Client: The target is a CN hydrolase domain-containing protein from Pectobacterium, possibly just one domain of it. Where does my 67-residue minibinder sit?

Target: MIIFQPEKETLFYSKRLLHPDEMPFFKQGMQQTTVSVEGKLIVPAICYESLQPIHALEAANLGADLYVTSVAKSSNGVVRAYAHYPEIAREYDMFILMANAVGHADNFICAGQSAIWDREGKLLIQADATHEALLILDTETDKVTIIEKDLLFQS

Starting binder: QRWRRVNGILIGRIRSEADLEEARRLFDLLTEEVRRIAEELRRRFGAEAAKFLLDDWVILYEPRDDR

Modelled complex:
Amino acid sequence: MIIFQPEKETLFYSKRLLHPDEMPFFKQGMQQTTVSVEGKLIVPAICYESLQPIHALEAANLGADLYVTSVAKSSNGVVRAYAHYPEIAREYDMFILMANAVGHADNFICAGQSAIWDREGKLLIQADATHEALLILDTETDKVTIIEKDLLFQS
Amino acid sequence: QRWRRVNGILIGRIRSEADLEEARRLFDLLTEEVRRIAEELRRRFGAEAAKFLLDDWVILYEPRDDR
């Protein structure tokens, strides 16, 4: 997961497990990363760990406000995520934010549909399956917005 | 283009249209930068390694201070 903070532009970095010979076949179960933004505690979740109940429980025990997932899911994977994420949002009193890719991966098509759920498991906003989009959560108002990449400017 | 395109997440305060334009600009810049990193890693370590790295990316954004 790449985390960009404009006020600290030098903090743009990729995951520490990027050593080639040690490519993370192990999930980061022993080290949990947290980030604070505007007084909100953010716990990132990567790929399959975002579907593991123990990972969500650990995020809740850290006091996470926002559970942010970075995934590459097919349509079937999105169906499973849409069933799972509202449940953990309600159970652990967290916003859930899923960033899913669009377009071709090596052997499947990423189905997009990036989304934000509130602490009650309510779907607040949903991107489509094919367009690149930026999903925005305002930390002061909890208001959600979508910006679609390039299509609005090119039309 | 040759591979999956990104939906990003921005977490922060959006106070004005200028903040939205900055968010859009940052989305474009970071998408391009991640694509460049992916190309280099794929060239260096093969598609399987680059796949793992790219599956783990999200854009987080704090708004500028009010100046």
């Amino acid at each position: 997961m790449i985390i960009f903070q404009p006020e600290k532009e030098t903090l743009f970095y990729s995951k520490r497990l990027l050593h080639p010979d040690e490519m993370p076949f192990f999930k980061q179960g022993m080290q949990q990363t947290t980030v604070s933004v505007e007084g909100k505690l953010i716990v990132p979740a990567i790929c399959y760990e975002s579907l593991q109940p123990i990972h969500a429980l650990e995020a809740a025990n850290l006091g996470a406000d926002l559970y942010v997932t970075s995934v590459a899911k097919s349509s079937n994977g999105v169906v499973r995520a849409y069933a799972h994420y509202p449940e953990i949002a309600r159970e652990y009193d967290m916003f859930i934010l899923m960033a899913n890719a669009v377009g071709h991966a090596d052997n499947f098509i990423c189905a997009g549909q990036s989304a934000i759920w509130d602490r009650e498991g309510k779907l607040l906003i949903q991107a489509d399956a094919t367009h690149e989009a930026l999903l925005i959560l305002d930390t002061e108002t909890d208001k959600v917005t979508i910006i679609e990449k390039d299509l609005l400017f090119q039309s | 283009q040759r591979w999956r395109r990104v939906n990003g997440i921005l977490i922060g305060r959006i106070r004005s249209e200028a903040d939205l334009e900055e968010a859009r600009r940052l989305f474009d810049l970071l998408t391009e930068e991640v694509r460049r990193i992916a190309e280099e890693l794929r060239r260096r370590f093969g598609a399987e390694a680059a796949k793992f790295l790219l599956d783990d990316w999200v854009i987080l954004y704090e708004p500028r201070d009010d100046r």

Consultant: It lies along a largely hydrophobic set of target strands. The binder's first strand pairs with target A133 to L137, its second meets the target's N-terminus, and its first helix lies over target F4 and K149. All structures and outcomes here, including every statement about binding, are computed rather than measured.

Client: What does W3R+V34A+F52A do to the binder?

Consultant: It scores level with the start, which remains the current lead. Loop position 3 brushes target H104 with either side chain, and F52 in the second helix had little contact to lose. V34A weakens the first helix's contact with target I2, at no evident net cost.

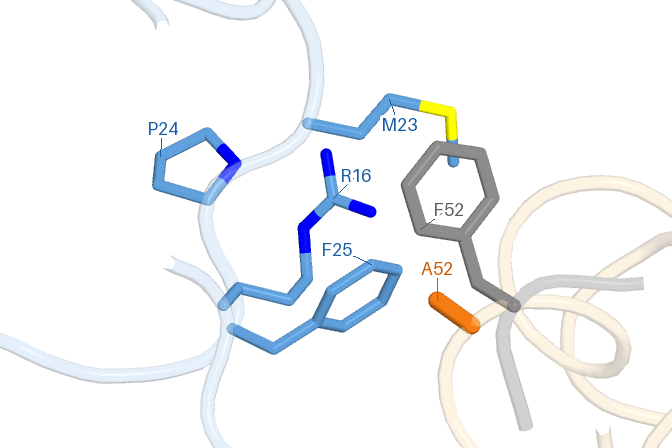
F52A near target R16, M23, P24 and F25, with the old side chain gray, the new one orange and target residues blue. In every panel, a dashed line is a polar contact in that particular model; some don't hold up in repeat predictions, and the text doesn't count them.

Client: And E21M+F45W+L60N?

Consultant: That mutant comes out behind in the prediction, with no reliable placement on the target. E21 and F45 in the first helix had no lasting contacts, whereas L60 in the second strand rested against target I3. A polar asparagine may suit that hydrophobic neighbor poorly, but the mutations are not separated.

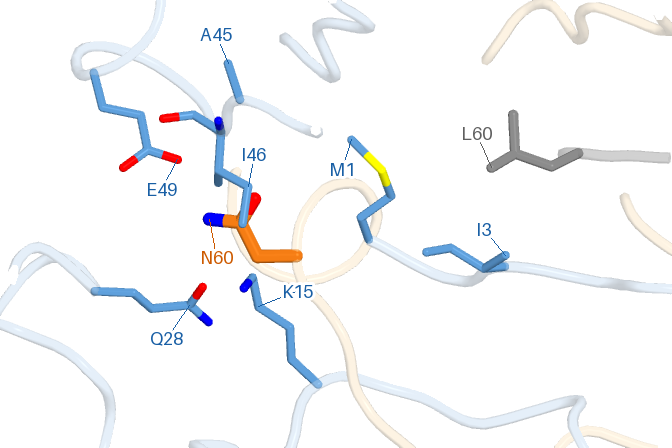
L60N overlaid on the earlier pose, near target M1, I3 and I46.

Client: How about I11S+F52M+D55E?

Consultant: It is expected to be a much weaker binder, and its position is uncertain. F52 and loop residue D55 only grazed the target, but I11 in the first strand nestled among target V37, I42, L66 and L97. Putting a small, polar serine in that hydrophobic pocket is the likeliest cause.

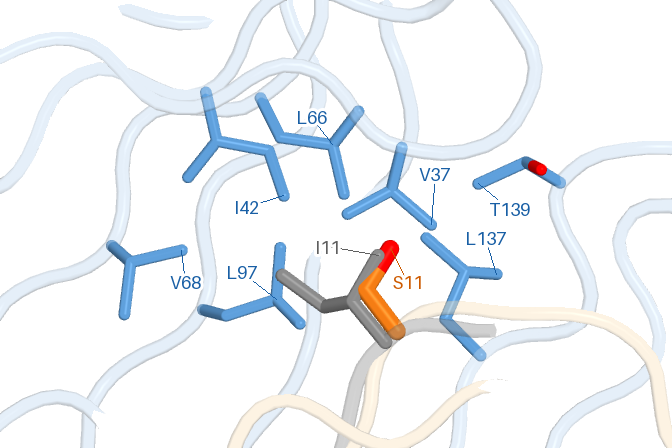
I11S among target V37, I42, L66 and L97.

Client: What happens with R5S+K51M?

Consultant: It scores below the current lead. Loop position 5 still touches target V102 and E132. K51 in the second helix skimmed target D106, while methionine meets target M1 to F4 in a shifted pose. Binder N7 loses its hydrogen bond to target S114, so the rearrangement may cost more than it adds.

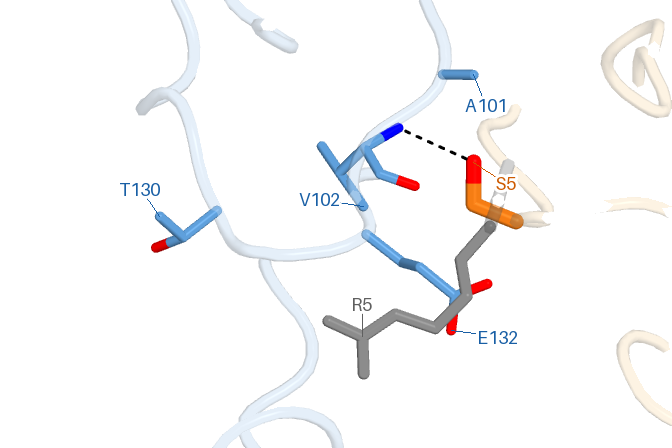
R5S beside target A101, V102 and E132.

Client: What about D28E+L30M, in the first helix?

Consultant: Predicted affinity is essentially unchanged. Glutamate preserves aspartate's salt bridge to target K149, and methionine covers target F4 as leucine did. Both keep the original chemistry, which probably explains the tolerance.

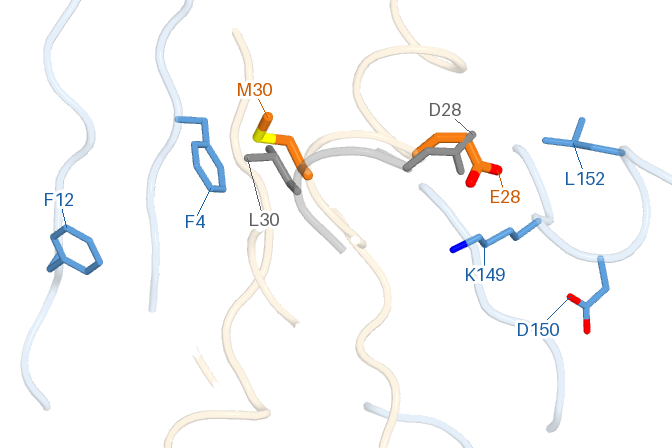
D28E+L30M with target F4, F12 and K149.

Client: And F45Y alone?

Consultant: It ties with the current lead in the prediction. Neither ring makes lasting contact with the target, so the added hydroxyl has no apparent partner there.

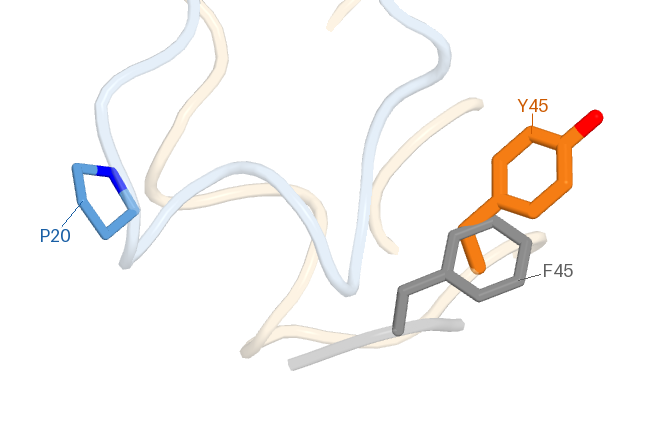
F45Y with target P20.

Client: How does L10D+F27W fare?

Consultant: It falls far behind in the prediction and finds no dependable pose. L10 lay against target L134 and I136 while its backbone paired with the target strand. Helix residue F27 covered target E132 to L134 and K149. Aspartate could bury a charge and tryptophan could crowd the same patch; either or both may be responsible.

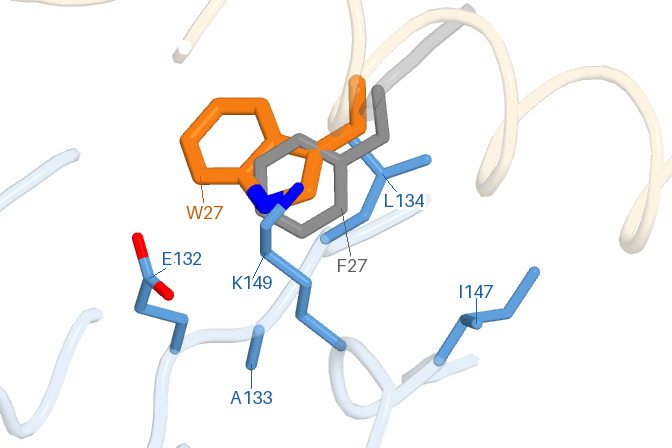
F27W overlaid on the earlier pose, near target A133, L134, I147 and K149.

Client: What about R4A+L30Y+F45Y?

Consultant: This mutant comes out ahead in the prediction and becomes the current lead, with all three mutations carried forward. Loop residue R4 touched target A72, A101, H104 and C110, whereas alanine just grazes target V102. Y30 keeps the contact with target F4, now joined by binder W57, and binder F27 reaches target I147. Y45 stays off the interface and was neutral alone. Better packing around target F4 is plausible, but no single mutation can take the credit.

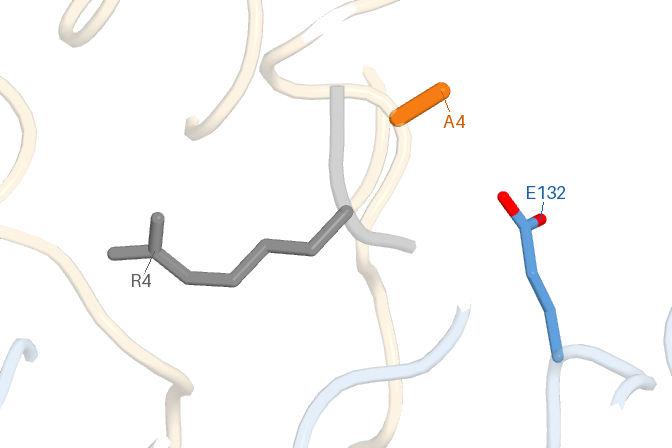
R4A near target E132, with the old binder overlaid on the new pose.

Client: What does W3R do by itself?

Consultant: It scores about the same as the current lead. Tryptophan had no persistent contact and arginine only brushes target H104, so this loop position seems to contribute little.

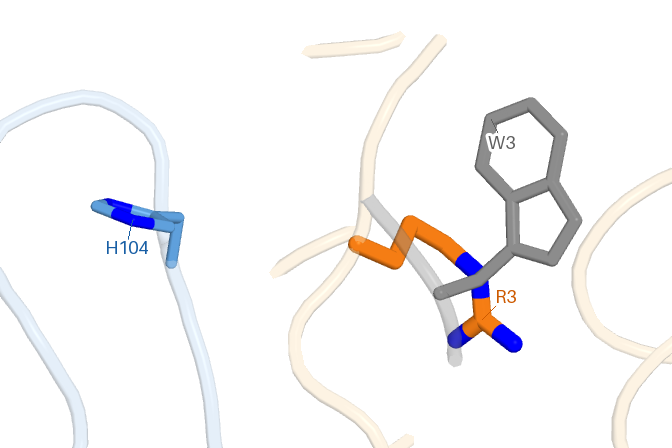
W3R near target H104.

Client: And F52A by itself?

Consultant: No real change in affinity is expected. Alanine meets target F26, where phenylalanine had no stable contact, but that is not enough to displace the current lead.

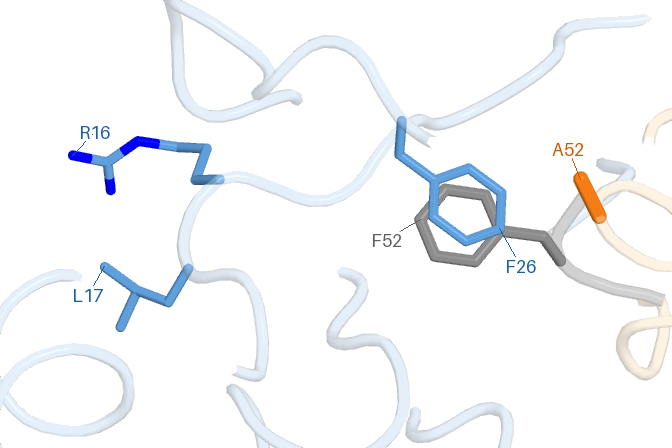
F52A with target R16, L17 and F26.

Client: How about Y45H?

Consultant: The prediction is a draw. Histidine, like tyrosine, stays clear of the target. Binder E62 loses a hydrogen bond to the backbone of target E38, without noticeable effect.

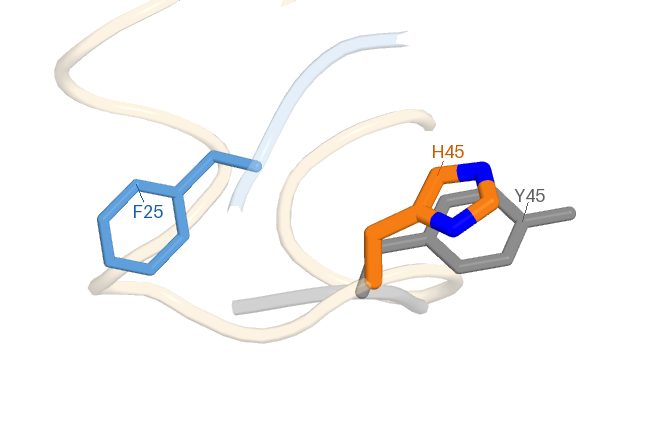
Y45H with target F25.

Client: And Y45W?

Consultant: It also scores on a par with the current lead. The larger ring finds no partner, and the same E62 bond disappears. This tolerance hints that F45W was not the trouble in E21M+F45W+L60N.

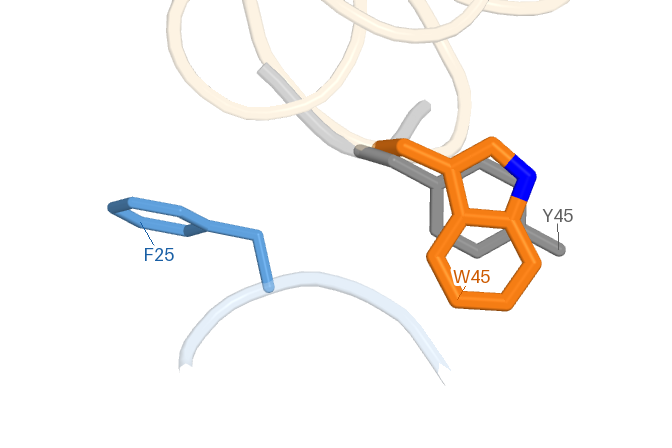
Y45W with target F25.

Client: What comes of R2N+G8I+F27L?

Consultant: It is expected to reduce affinity sharply. Loop position 2 skims target H104 either way. I8 keeps glycine's strand pairing with target A133 and L135 but adds a side chain against target L134. L27 retains target L134 and K149 while losing A133 and I147, and binder N7 loses its bond to target N100. Crowding at 8, thinner coverage at 27, or both could explain the drop.

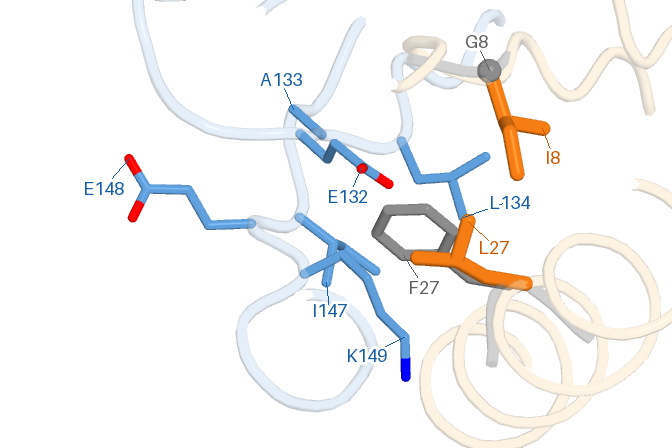
F27L and G8I around target A133, L134, I147 and K149.

Client: And R24I+D56Y+L60W?

Consultant: A weaker binder is expected. In the first helix, I24 keeps target I147 and adds L152 but loses arginine's hydrogen bond to the backbone of target E148. In the second strand, Y56 trades aspartate's hydrogen bonds with target S70 and A101 for packing around target I46 and V71. W60 reaches target M1, I42 and V68 but gives up Q5, V35 and V37. The added bulk apparently fails to repay what is lost.

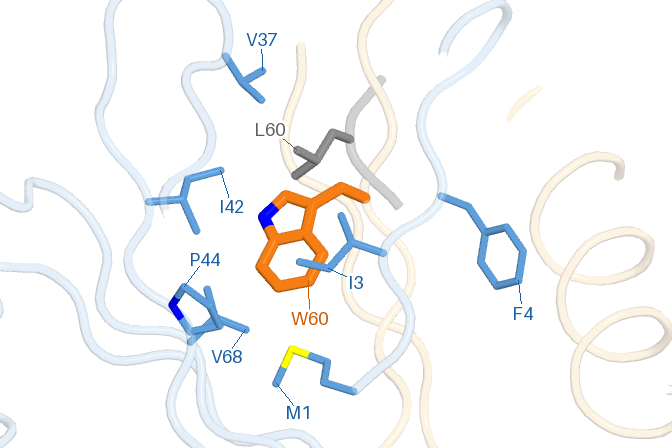
L60W among target M1, I3, V37, I42 and V68.

Client: What about Y45T+I59Y?

Consultant: It scores below the current lead. T45 remains off the interface, while Y59 in the second strand leans on target F4, which isoleucine only grazed. Elsewhere, binder L26 loses target P6 and binder E62 loses target E38. The ring may displace its neighbors, or threonine may destabilize the helix; the contacts don't settle it.

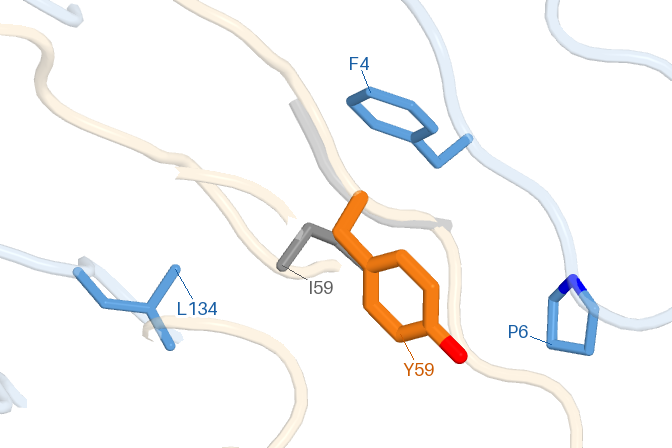
I59Y with target F4, P6 and L134.

Client: How does N7S+W57F do?

Consultant: It is expected to enhance affinity, and both mutations pass into the current lead. In the first strand, S7 keeps asparagine's hydrogen bond to the backbone of target N100 but drops those to target A133 and S114. In the second, F57 keeps target F4 while losing I2 and L134. Binder V6 gains a backbone hydrogen bond to target E132. Smaller side chains may let the strands settle better, though the contacts alone don't explain the gain.

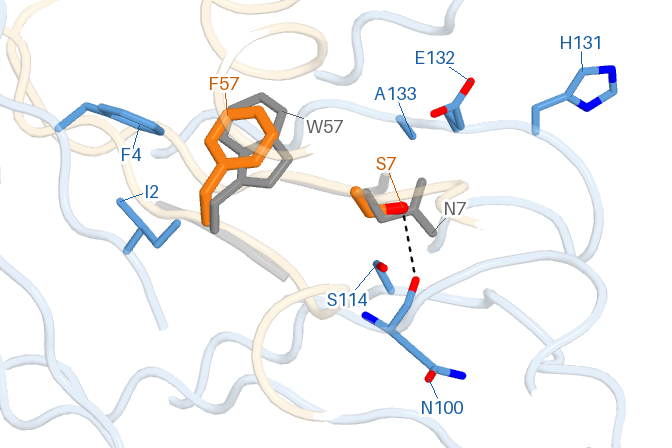
N7S+W57F with target I2, F4, N100, S114 and A133.

Client: And D56N?

Consultant: It comes out ahead in the prediction and becomes the current lead. Aspartate had hydrogen bonds with target S70 and the backbone of A101. Asparagine bonds to target S70 and the backbones of V71 and A99, and its own backbone pairs with target I2. This gain belongs to one mutation. Probably the neutral amide is easier to bury, and it can donate hydrogen bonds to backbone carbonyls, which neither aspartate nor the earlier tyrosine appears placed to do as well.

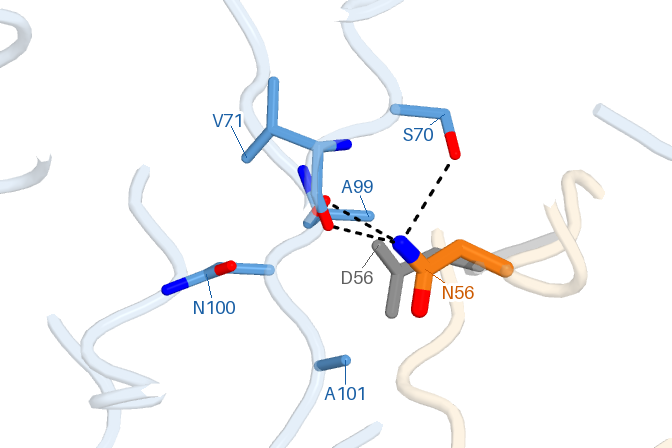
D56N with target S70, V71, A99, N100 and A101.

Client: What about L41V?

Consultant: It scores even with the current lead and is not kept. Neither side chain at this first-helix position holds a contact with the target. Binder R13 loses its salt bridge to target E140, with little apparent consequence.

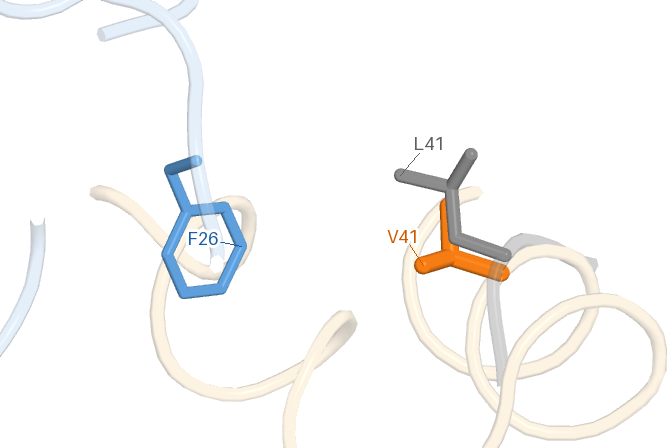
L41V with target F26.

Client: Which design is best overall?

Consultant: The one carrying R4A+N7S+L30Y+F45Y+D56N+W57F. It scores far above the start and has a confidently predicted interface, though whether it really binds is unknown.

Its sequence is: QRWARVSGILIGRIRSEADLEEARRLFDLYTEEVRRIAEELRRRYGAEAAKFLLDNFVILYEPRDDR

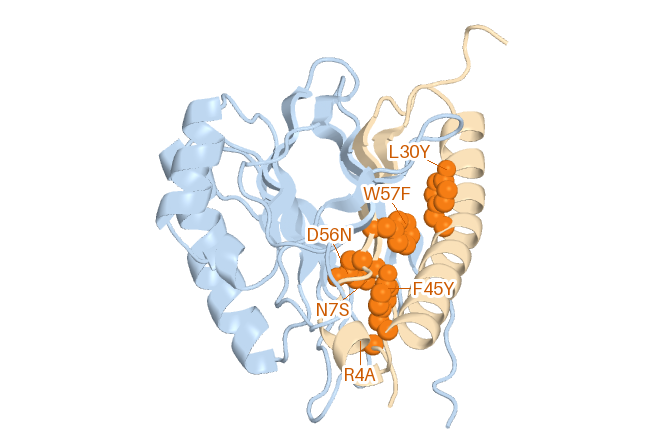
The final complex, with the target pale blue, the binder pale orange and side chains that differ from the start as orange spheres.

Client: So what does this target want from a binder?

Consultant: The predictions favor two strands paired with the target's backbone and supported by well-fitted hydrophobic side chains. In the binder's first strand, that means glycine at 8, L10 against target L134 and I136, and I11 in the pocket of target V37, I42, L66 and L97. In the second, it means L60 against target I3, V35 and V37. The binder's helix supplies F27 over target L134 and I147, an acid at 28 for target K149, and Y30, which covers target F4 alongside binder F57.

The clearest single preference is a neutral amide at binder position 56, bonding to target S70, V71 and A99. Alanine at 4 and serine at 7 also accompany predicted gains, while binder positions 3, 41 and 52 tolerate the changes tried and 45 accepts various rings.

The predictions argue against polar or charged residues at binder positions 10, 11 and 60, resizing F27, and extra bulk at 8, 56, 59 or 60. Those warnings all come from combined mutations, so each is an inference.